# Substitutions in a nanobody against ribonuclease VapC

Target, ribonuclease VapC: MGEGFLIDTNILIYYLADAMPEEELPKVEEILRKSFNVSIITKIEFLGWKGHTLEGFEKSKELISFAHVIPLTDEIADIAIELRRKVKVKLPDAVIAATALRHNLTLVTKNVKDFEKIEGLRIYNPFEKVDKRC

Starting nanobody (numbered sequentially, like the target): EVQLQASGGGLVQPGGSLRLSCAASGITGRLFSMSWYRQAPGKQREVVATISIFGFIKYQDSVEGRFTISRDMAKNTVYLQMNSLKPEDTAVYFCNAELYFGPESDYWGQGTQVTVSS

In silico complex, binder last:
Amino acid sequence: MGEGFLIDTNILIYYLADAMPEEELPKVEEILRKSFNVSIITKIEFLGWKGHTLEGFEKSKELISFAHVIPLTDEIADIAIELRRKVKVKLPDAVIAATALRHNLTLVTKNVKDFEKIEGLRIYNPFEKVDKRC
Amino acid sequence: EVQLQASGGGLVQPGGSLRLSCAASGITGRLFSMSWYRQAPGKQREVVATISIFGFIKYQDSVEGRFTISRDMAKNTVYLQMNSLKPEDTAVYFCNAELYFGPESDYWGQGTQVTVSS
Repeated sequence: MGEGFLIDTNILIYYLADAMPEEELPKVEEILRKSFNVSIITKIEFLGWKGHTLEGFEKSKELISFAHVIPLTDEIADIAIELRRKVKVKLPDAVIAATALRHNLTLVTKNVKDFEKIEGLRIYNPFEKVDKRC
Repeated sequence: EVQLQASGGGLVQPGGSLRLSCAASGITGRLFSMSWYRQAPGKQREVVATISIFGFIKYQDSVEGRFTISRDMAKNTVYLQMNSLKPEDTAVYFCNAELYFGPESDYWGQGTQVTVSS
């Protein structure tokens, strides 16, 4: 495990679209190189996007093959159950947060509002200065 | 237009070393990977080493420990350091670049000959 990060779906999409803030790009690339961990939810969301071309889907499959895909274990499910009993959080996000908590990983995500009320969860948002979501 | 320029091949004795380089120009968009392939006479082209978009590296089993792939992202250049060369490494070596997006996502350089003989 060591120092580690869990990558959310939107970060992958923004990186591949060359839409990351330029000043944060070196840090994001180091994270992706050193700590490419994803939840099984992220694999499903990324590969299950209906907008992929056939070529894009095949490249996305190869990209995910480089990741450590963390399965939804009973331990992670128990954490996700506890989270959904404590705070209003959608099931996919609860599983992602539980995965990060179980493995002591920092969640890399643009969607801070969805995760900010989760106790003990560390978050890195590469879009902090440019995030315009309200 | 994307162009790949490979260089550094040559003739070397067994146990020797060579360093290949491949510079990419005209790249638009996000590179998915850069790779070295080789093709011996009468054989199919095979992947030797790949360095991916996130810096993950993969080697063919027969070269792991002897060859090292690296890149300079500022120059869009990939290198292959080949040590402890064997006669079975003799081949034309090609570099390849693959873009993540776009209808033409797979580009090849000219080959460079590597010959290992006593």

All structures and binding outcomes here were computed, not measured.

## Step 1: R30I and F32W

The predicted result of R30I and F32W, both in CDR1, was poorer binding. R30 had formed salt bridges with target D18 and E29, which isoleucine cannot do, and F32 had rested against target K59, E62 and L63. The variant could not be placed reliably, and the starting sequence remained the working design.

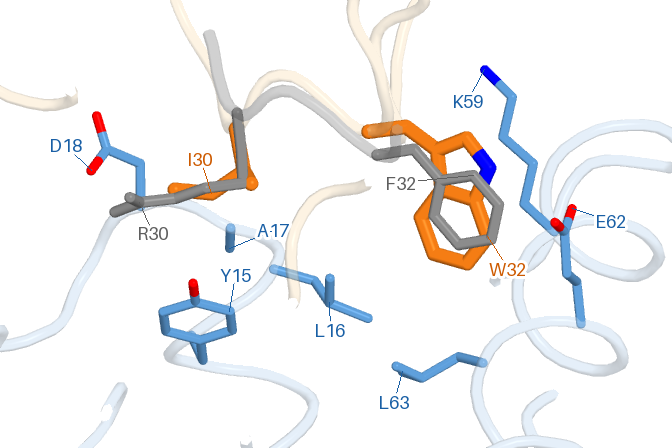
R30I and F32W near target Y15, D18, K59 and L63, with old side chains gray, new ones orange and target residues blue. In every panel, a dashed line is a polar contact in that particular model; the discussion ignores those that don't recur across predictions.

## Step 2: R30H, E98V and P103I

With R30H and the CDR3 substitutions E98V and P103I, binding was expected to weaken. Histidine is shorter than arginine and mostly uncharged, while valine removed an acid beside target K59. P103 had made no consistent contact. No dependable model emerged, and all three were discarded.

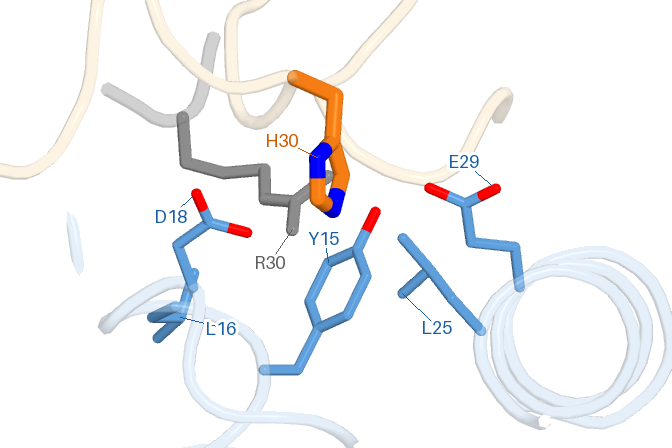
R30H near target Y15, D18 and E29, overlaid on the earlier pose.

## Step 3: R30Q and F54V

The computed verdict on R30Q with F54V was detrimental. F54, in CDR2, had lain against target Y15, L32, F36 and L63. Valine probably underfilled this hydrophobic patch, and glutamine lacked arginine's charge, but the binding geometry was uncertain. Neither was kept.

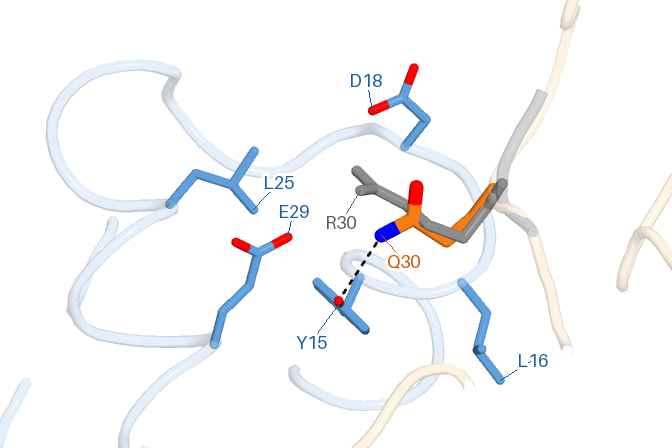
R30Q near target Y15, D18 and E29.

## Step 4: R30S, F56M and F101L

R30S, F56M and F101L seemed, in the prediction, to hurt binding. Besides the arginine, they removed rings that had touched the target at F36 and F66 (F56) and at L16 and A17 (F101). Without a trustworthy pose, the causes could not be separated, and the working design stood.

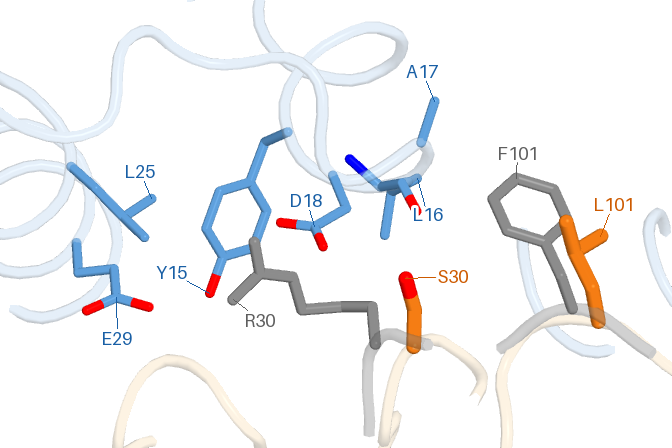
R30S and F101L near target L16, A17 and D18, overlaid on the earlier pose.

## Step 5: S52F and K58R

S52F and K58R, in CDR2, greatly improved predicted binding. S52 had touched only target F66, whereas phenylalanine also reached E62. K58 had lacked a stable partner, but arginine formed a salt bridge with target E62, hydrogen-bonded to S65 and lay against F66. Its broad, flat guanidinium group plausibly suited this mixed polar and aromatic surface. Both entered the working design, their individual contributions unresolved.

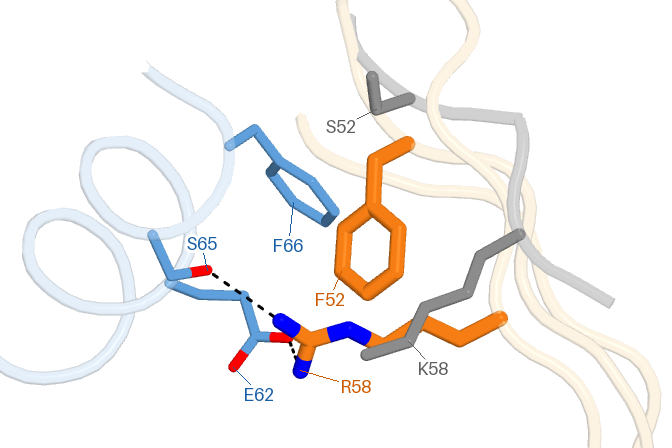
S52F and K58R beside target E62, S65 and F66.

## Step 6: F54W and G55D

Once F54W and G55D were applied, modelled binding strengthened. Tryptophan preserved the phenylalanine's contacts, reached target R33 and added a hydrogen bond to Y15. Aspartate gave position 55, previously unengaged, a salt bridge with R33. These gains apparently outweighed the loss of binder R30's bridge to target E29, and both substitutions were carried forward.

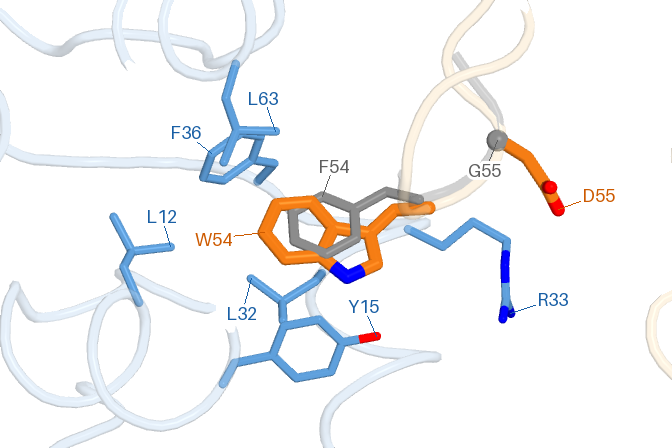
F54W and G55D among target Y15, L32, R33, F36 and L63.

## Step 7: R30D and F101W

R30D with F101W was predicted to be strongly detrimental. Aspartate put a negative charge where arginine had paired with target D18, inviting repulsion, and tryptophan may have crowded target L16 and A17. No reliable pose was available to test either idea, and the pair was rejected.

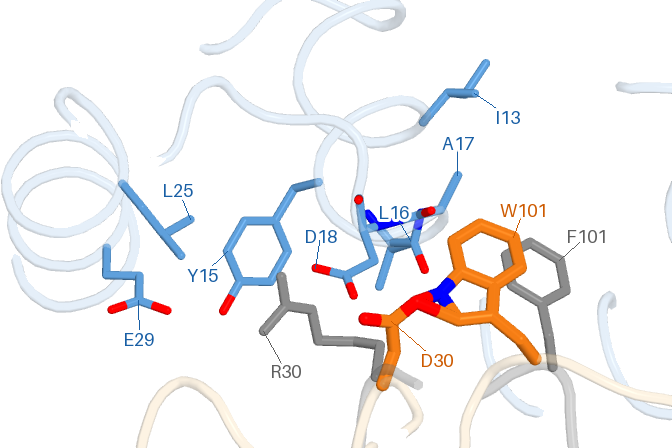
R30D and F101W near target L16, A17 and D18, overlaid on the earlier pose.

## Step 8: F32L and P103V

F32L and P103V appeared to impair computed binding. Leucine still met target K59 but lost E62 and L63, suggesting that the broader ring covered this helix better. Valine gave up proline's marginal contact with target E55. Neither was retained.

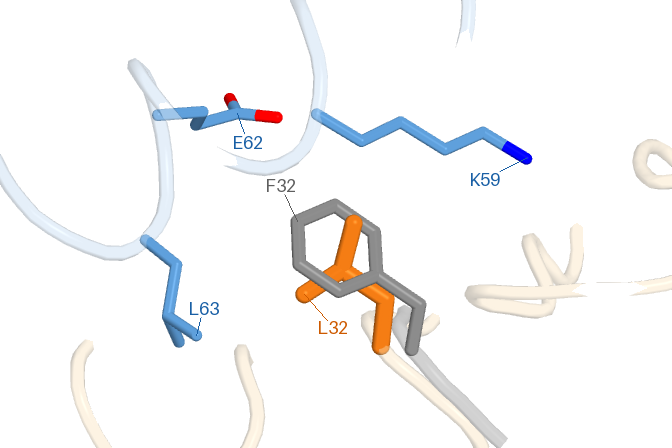
F32L beside target K59, E62 and L63.

## Step 9: G29R, E104K and D106S

For G29R, E104K and D106S, the prediction was improved binding. Direct contacts explained little: R29 only grazed target D18, K104 lost a faint contact with E55, and position 106 stayed unengaged. Elsewhere, binder R30 gained a hydrogen bond to target Y15, I53 reached L63, and E98 formed a salt bridge with K59, while R30 left L16 and F32 left E62. Added positive charge may have complemented nearby target acids. All three joined the working design.

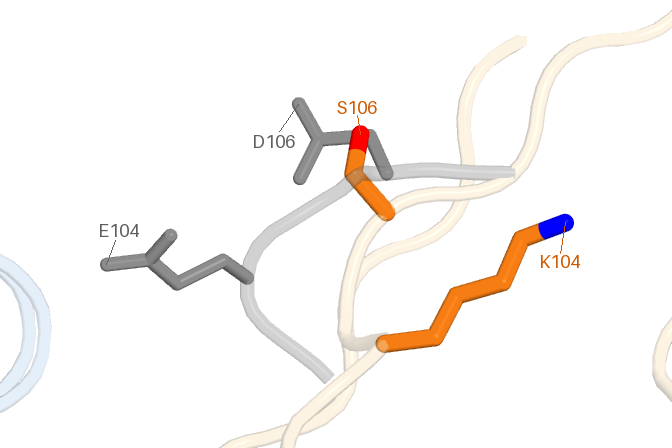
E104K and D106S, with the old binder overlaid on the new pose and no target residue close enough to draw.

## Step 10: D55G, R58N and L99P

With D55G, R58N and L99P, binding was expected to weaken sharply. Glycine gave up the salt bridge to target R33, and asparagine lost E62 and S65, only brushing F66. In CDR3, proline, which lacks an amide hydrogen, forfeited L99's backbone hydrogen bond to target K59. New backbone bonds from binder I53 and W54 to target Y15 evidently did not compensate, and the set was dropped.

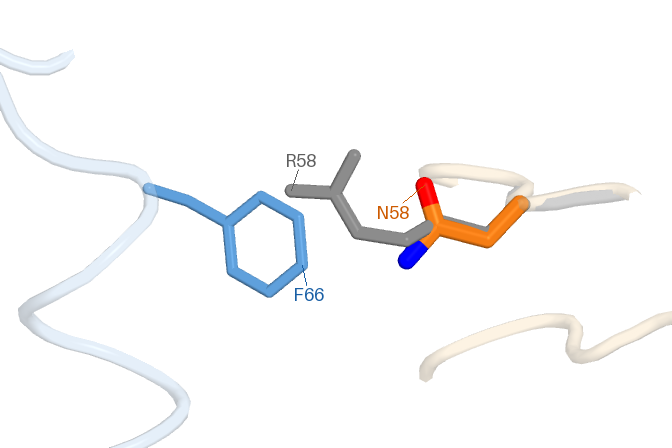
R58N near target F66, with the old binder overlaid on the new pose.

## Step 11: F56N and R58Y

The modelled verdict on F56N with R58Y was severely detrimental. Asparagine kept target F66 but lost F36. Tyrosine held none of arginine's contacts with target E62, S65 and F66, suggesting that a ring could not replace a long, charged hydrogen-bond donor. The working design was unchanged.

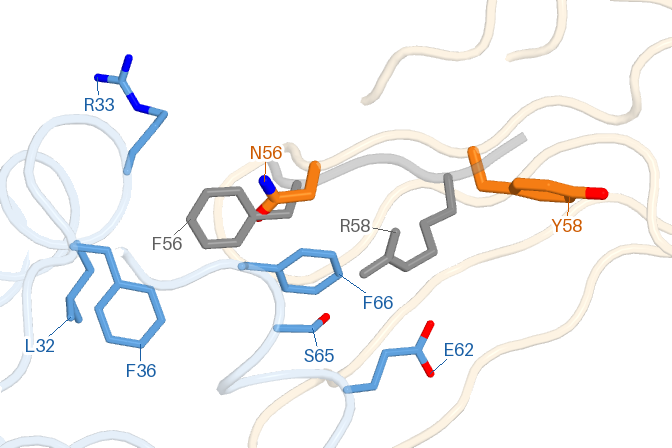
F56N and R58Y near target F36, E62, S65 and F66.

## Step 12: F52D and S105G

F52D and S105G seemed to damage predicted binding badly. Aspartate replaced a ring with an acid beside target E62 and F66, and glycine removed the hydroxyl of S105, which had hydrogen-bonded to target E55 and K59. Either could have mattered, as the model gave no credible placement. Both were set aside.

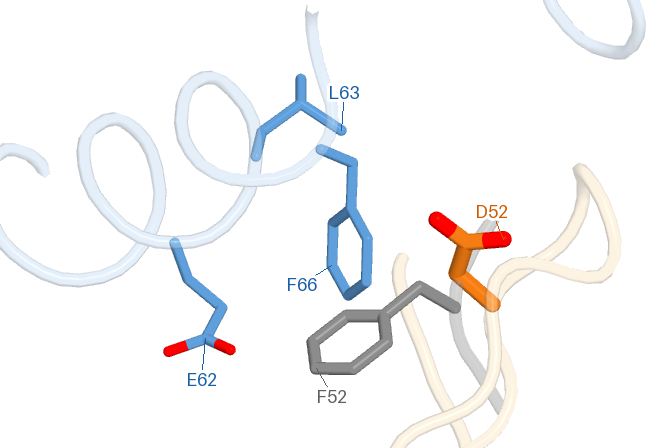
F52D near target E62, L63 and F66, overlaid on the earlier pose.

## Step 13: I53M and F56N

I53M with F56N gave poorer predicted binding. Methionine kept target L63 and added Y15 and L16, but N56 again lost F36, and binder R30 lost a hydrogen bond to target Y15. The decline was smaller than in step 11, where F56N had accompanied the loss of R58. Neither substitution was adopted.

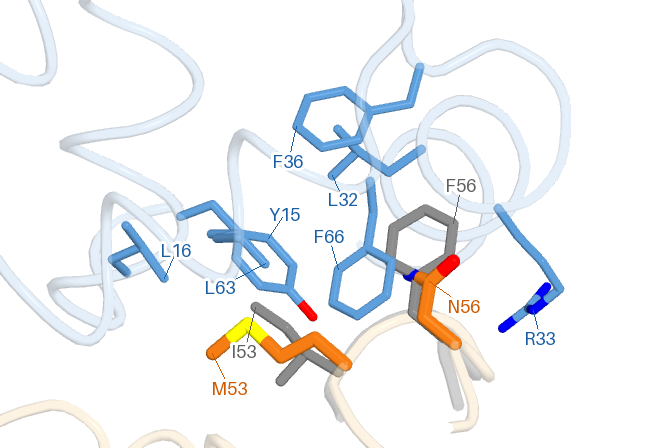
I53M and F56N near target Y15, L16, F36, L63 and F66.

## Step 14: R30Y and F56V

When R30Y and F56V were introduced, computed binding fell steeply. Tyrosine touched target Y15 and hydrogen-bonded to D18, but lacked arginine's salt bridges to D18 and E29 and its hydrogen bonds to Y15. Valine retained target F66 and was probably too short to reach F36. The pair was rejected.

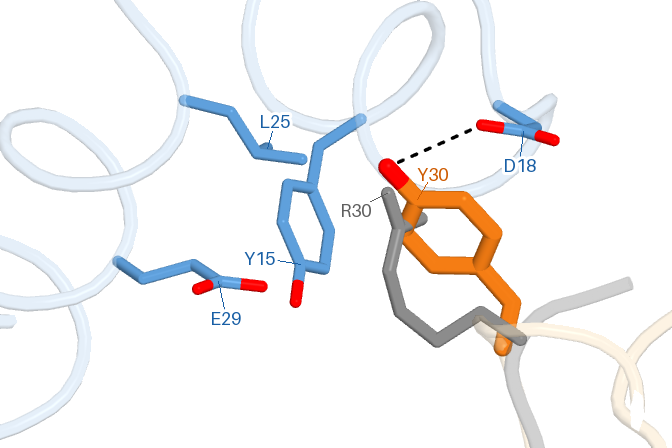
R30Y beside target Y15, D18 and E29.

## Step 15: F32S, I57F and R58H

F32S, I57F and R58H were judged highly detrimental to predicted binding. Serine removed the ring against target K59 and L63, and histidine was unlikely to match arginine's pairing with E62. I57 had only skimmed target F66. The variant's placement was too uncertain to show new contacts, and it was discarded.

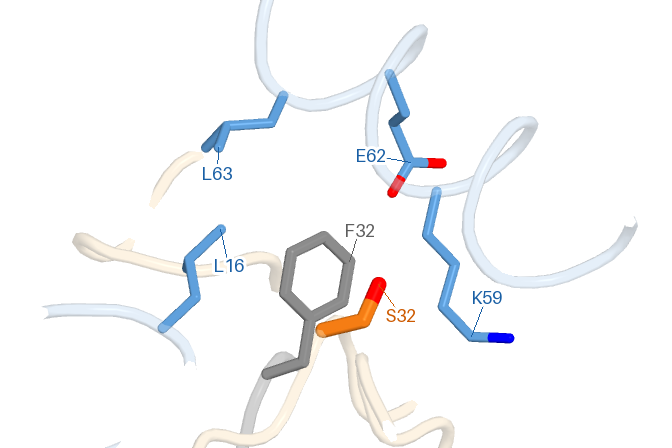
F32S near target L16, K59, E62 and L63.

## Step 16: F32Y, F56D and F101T

F32Y, F56D and F101T appeared to reduce modelled binding greatly. Tyrosine gained a hydrogen bond to target E62 but left L63, aspartate lost F36, and threonine released L16 and A17. Lost hydrophobic coverage probably outweighed the new bond, and none was kept.

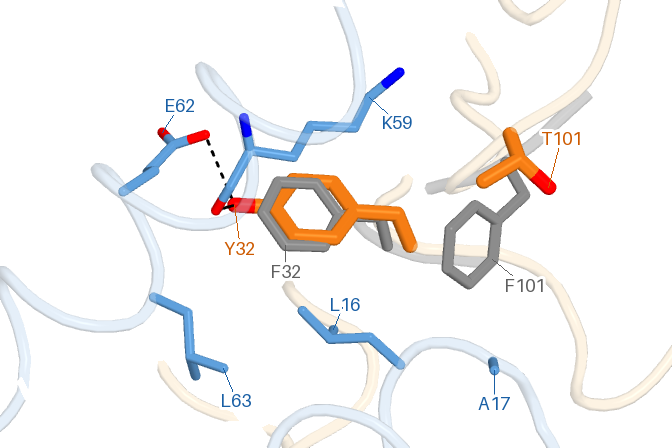
F32Y and F101T near target L16, A17, K59, E62 and L63.

## The final design and the target's preferences

The best design, from step 9, carried G29R, S52F, F54W, G55D, K58R, E104K and D106S. Its interface was confidently modelled, and its predicted binding far exceeded that of the starting nanobody.

Final nanobody: EVQLQASGGGLVQPGGSLRLSCAASGITRRLFSMSWYRQAPGKQREVVATIFIWDFIRYQDSVEGRFTISRDMAKNTVYLQMNSLKPEDTAVYFCNAELYFGPKSSYWGQGTQVTVSS

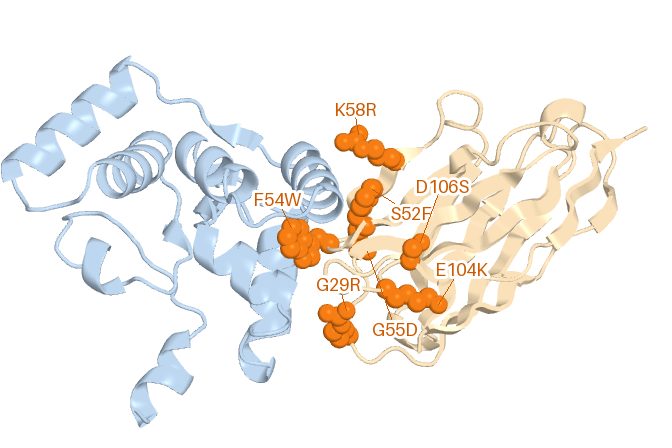
The final complex, with the target pale blue, the binder pale orange and side chains that differ from the start as orange spheres.

The predictions favored aromatic side chains against the target's helices: binder W54 on the patch around Y15, L32, F36 and L63, F56 across F36 and F66, F52 on E62 and F66, F32 on K59 and L63, and Y100 and F101 on L16. They also favored complementary charges, with binder R30 facing target D18 and E29, R58 facing E62, D55 facing R33, and E98 facing K59. The backbone of binder L99 and residues Y100 and S105 supplied hydrogen bonds to the target's E55–S60 stretch.

Because substitutions always came in groups, these preferences remained inferences. The predictions argued against replacing R30 or R58, trading the interface rings for smaller or polar side chains, placing acids beside target D18 or E62, and putting proline at position 99.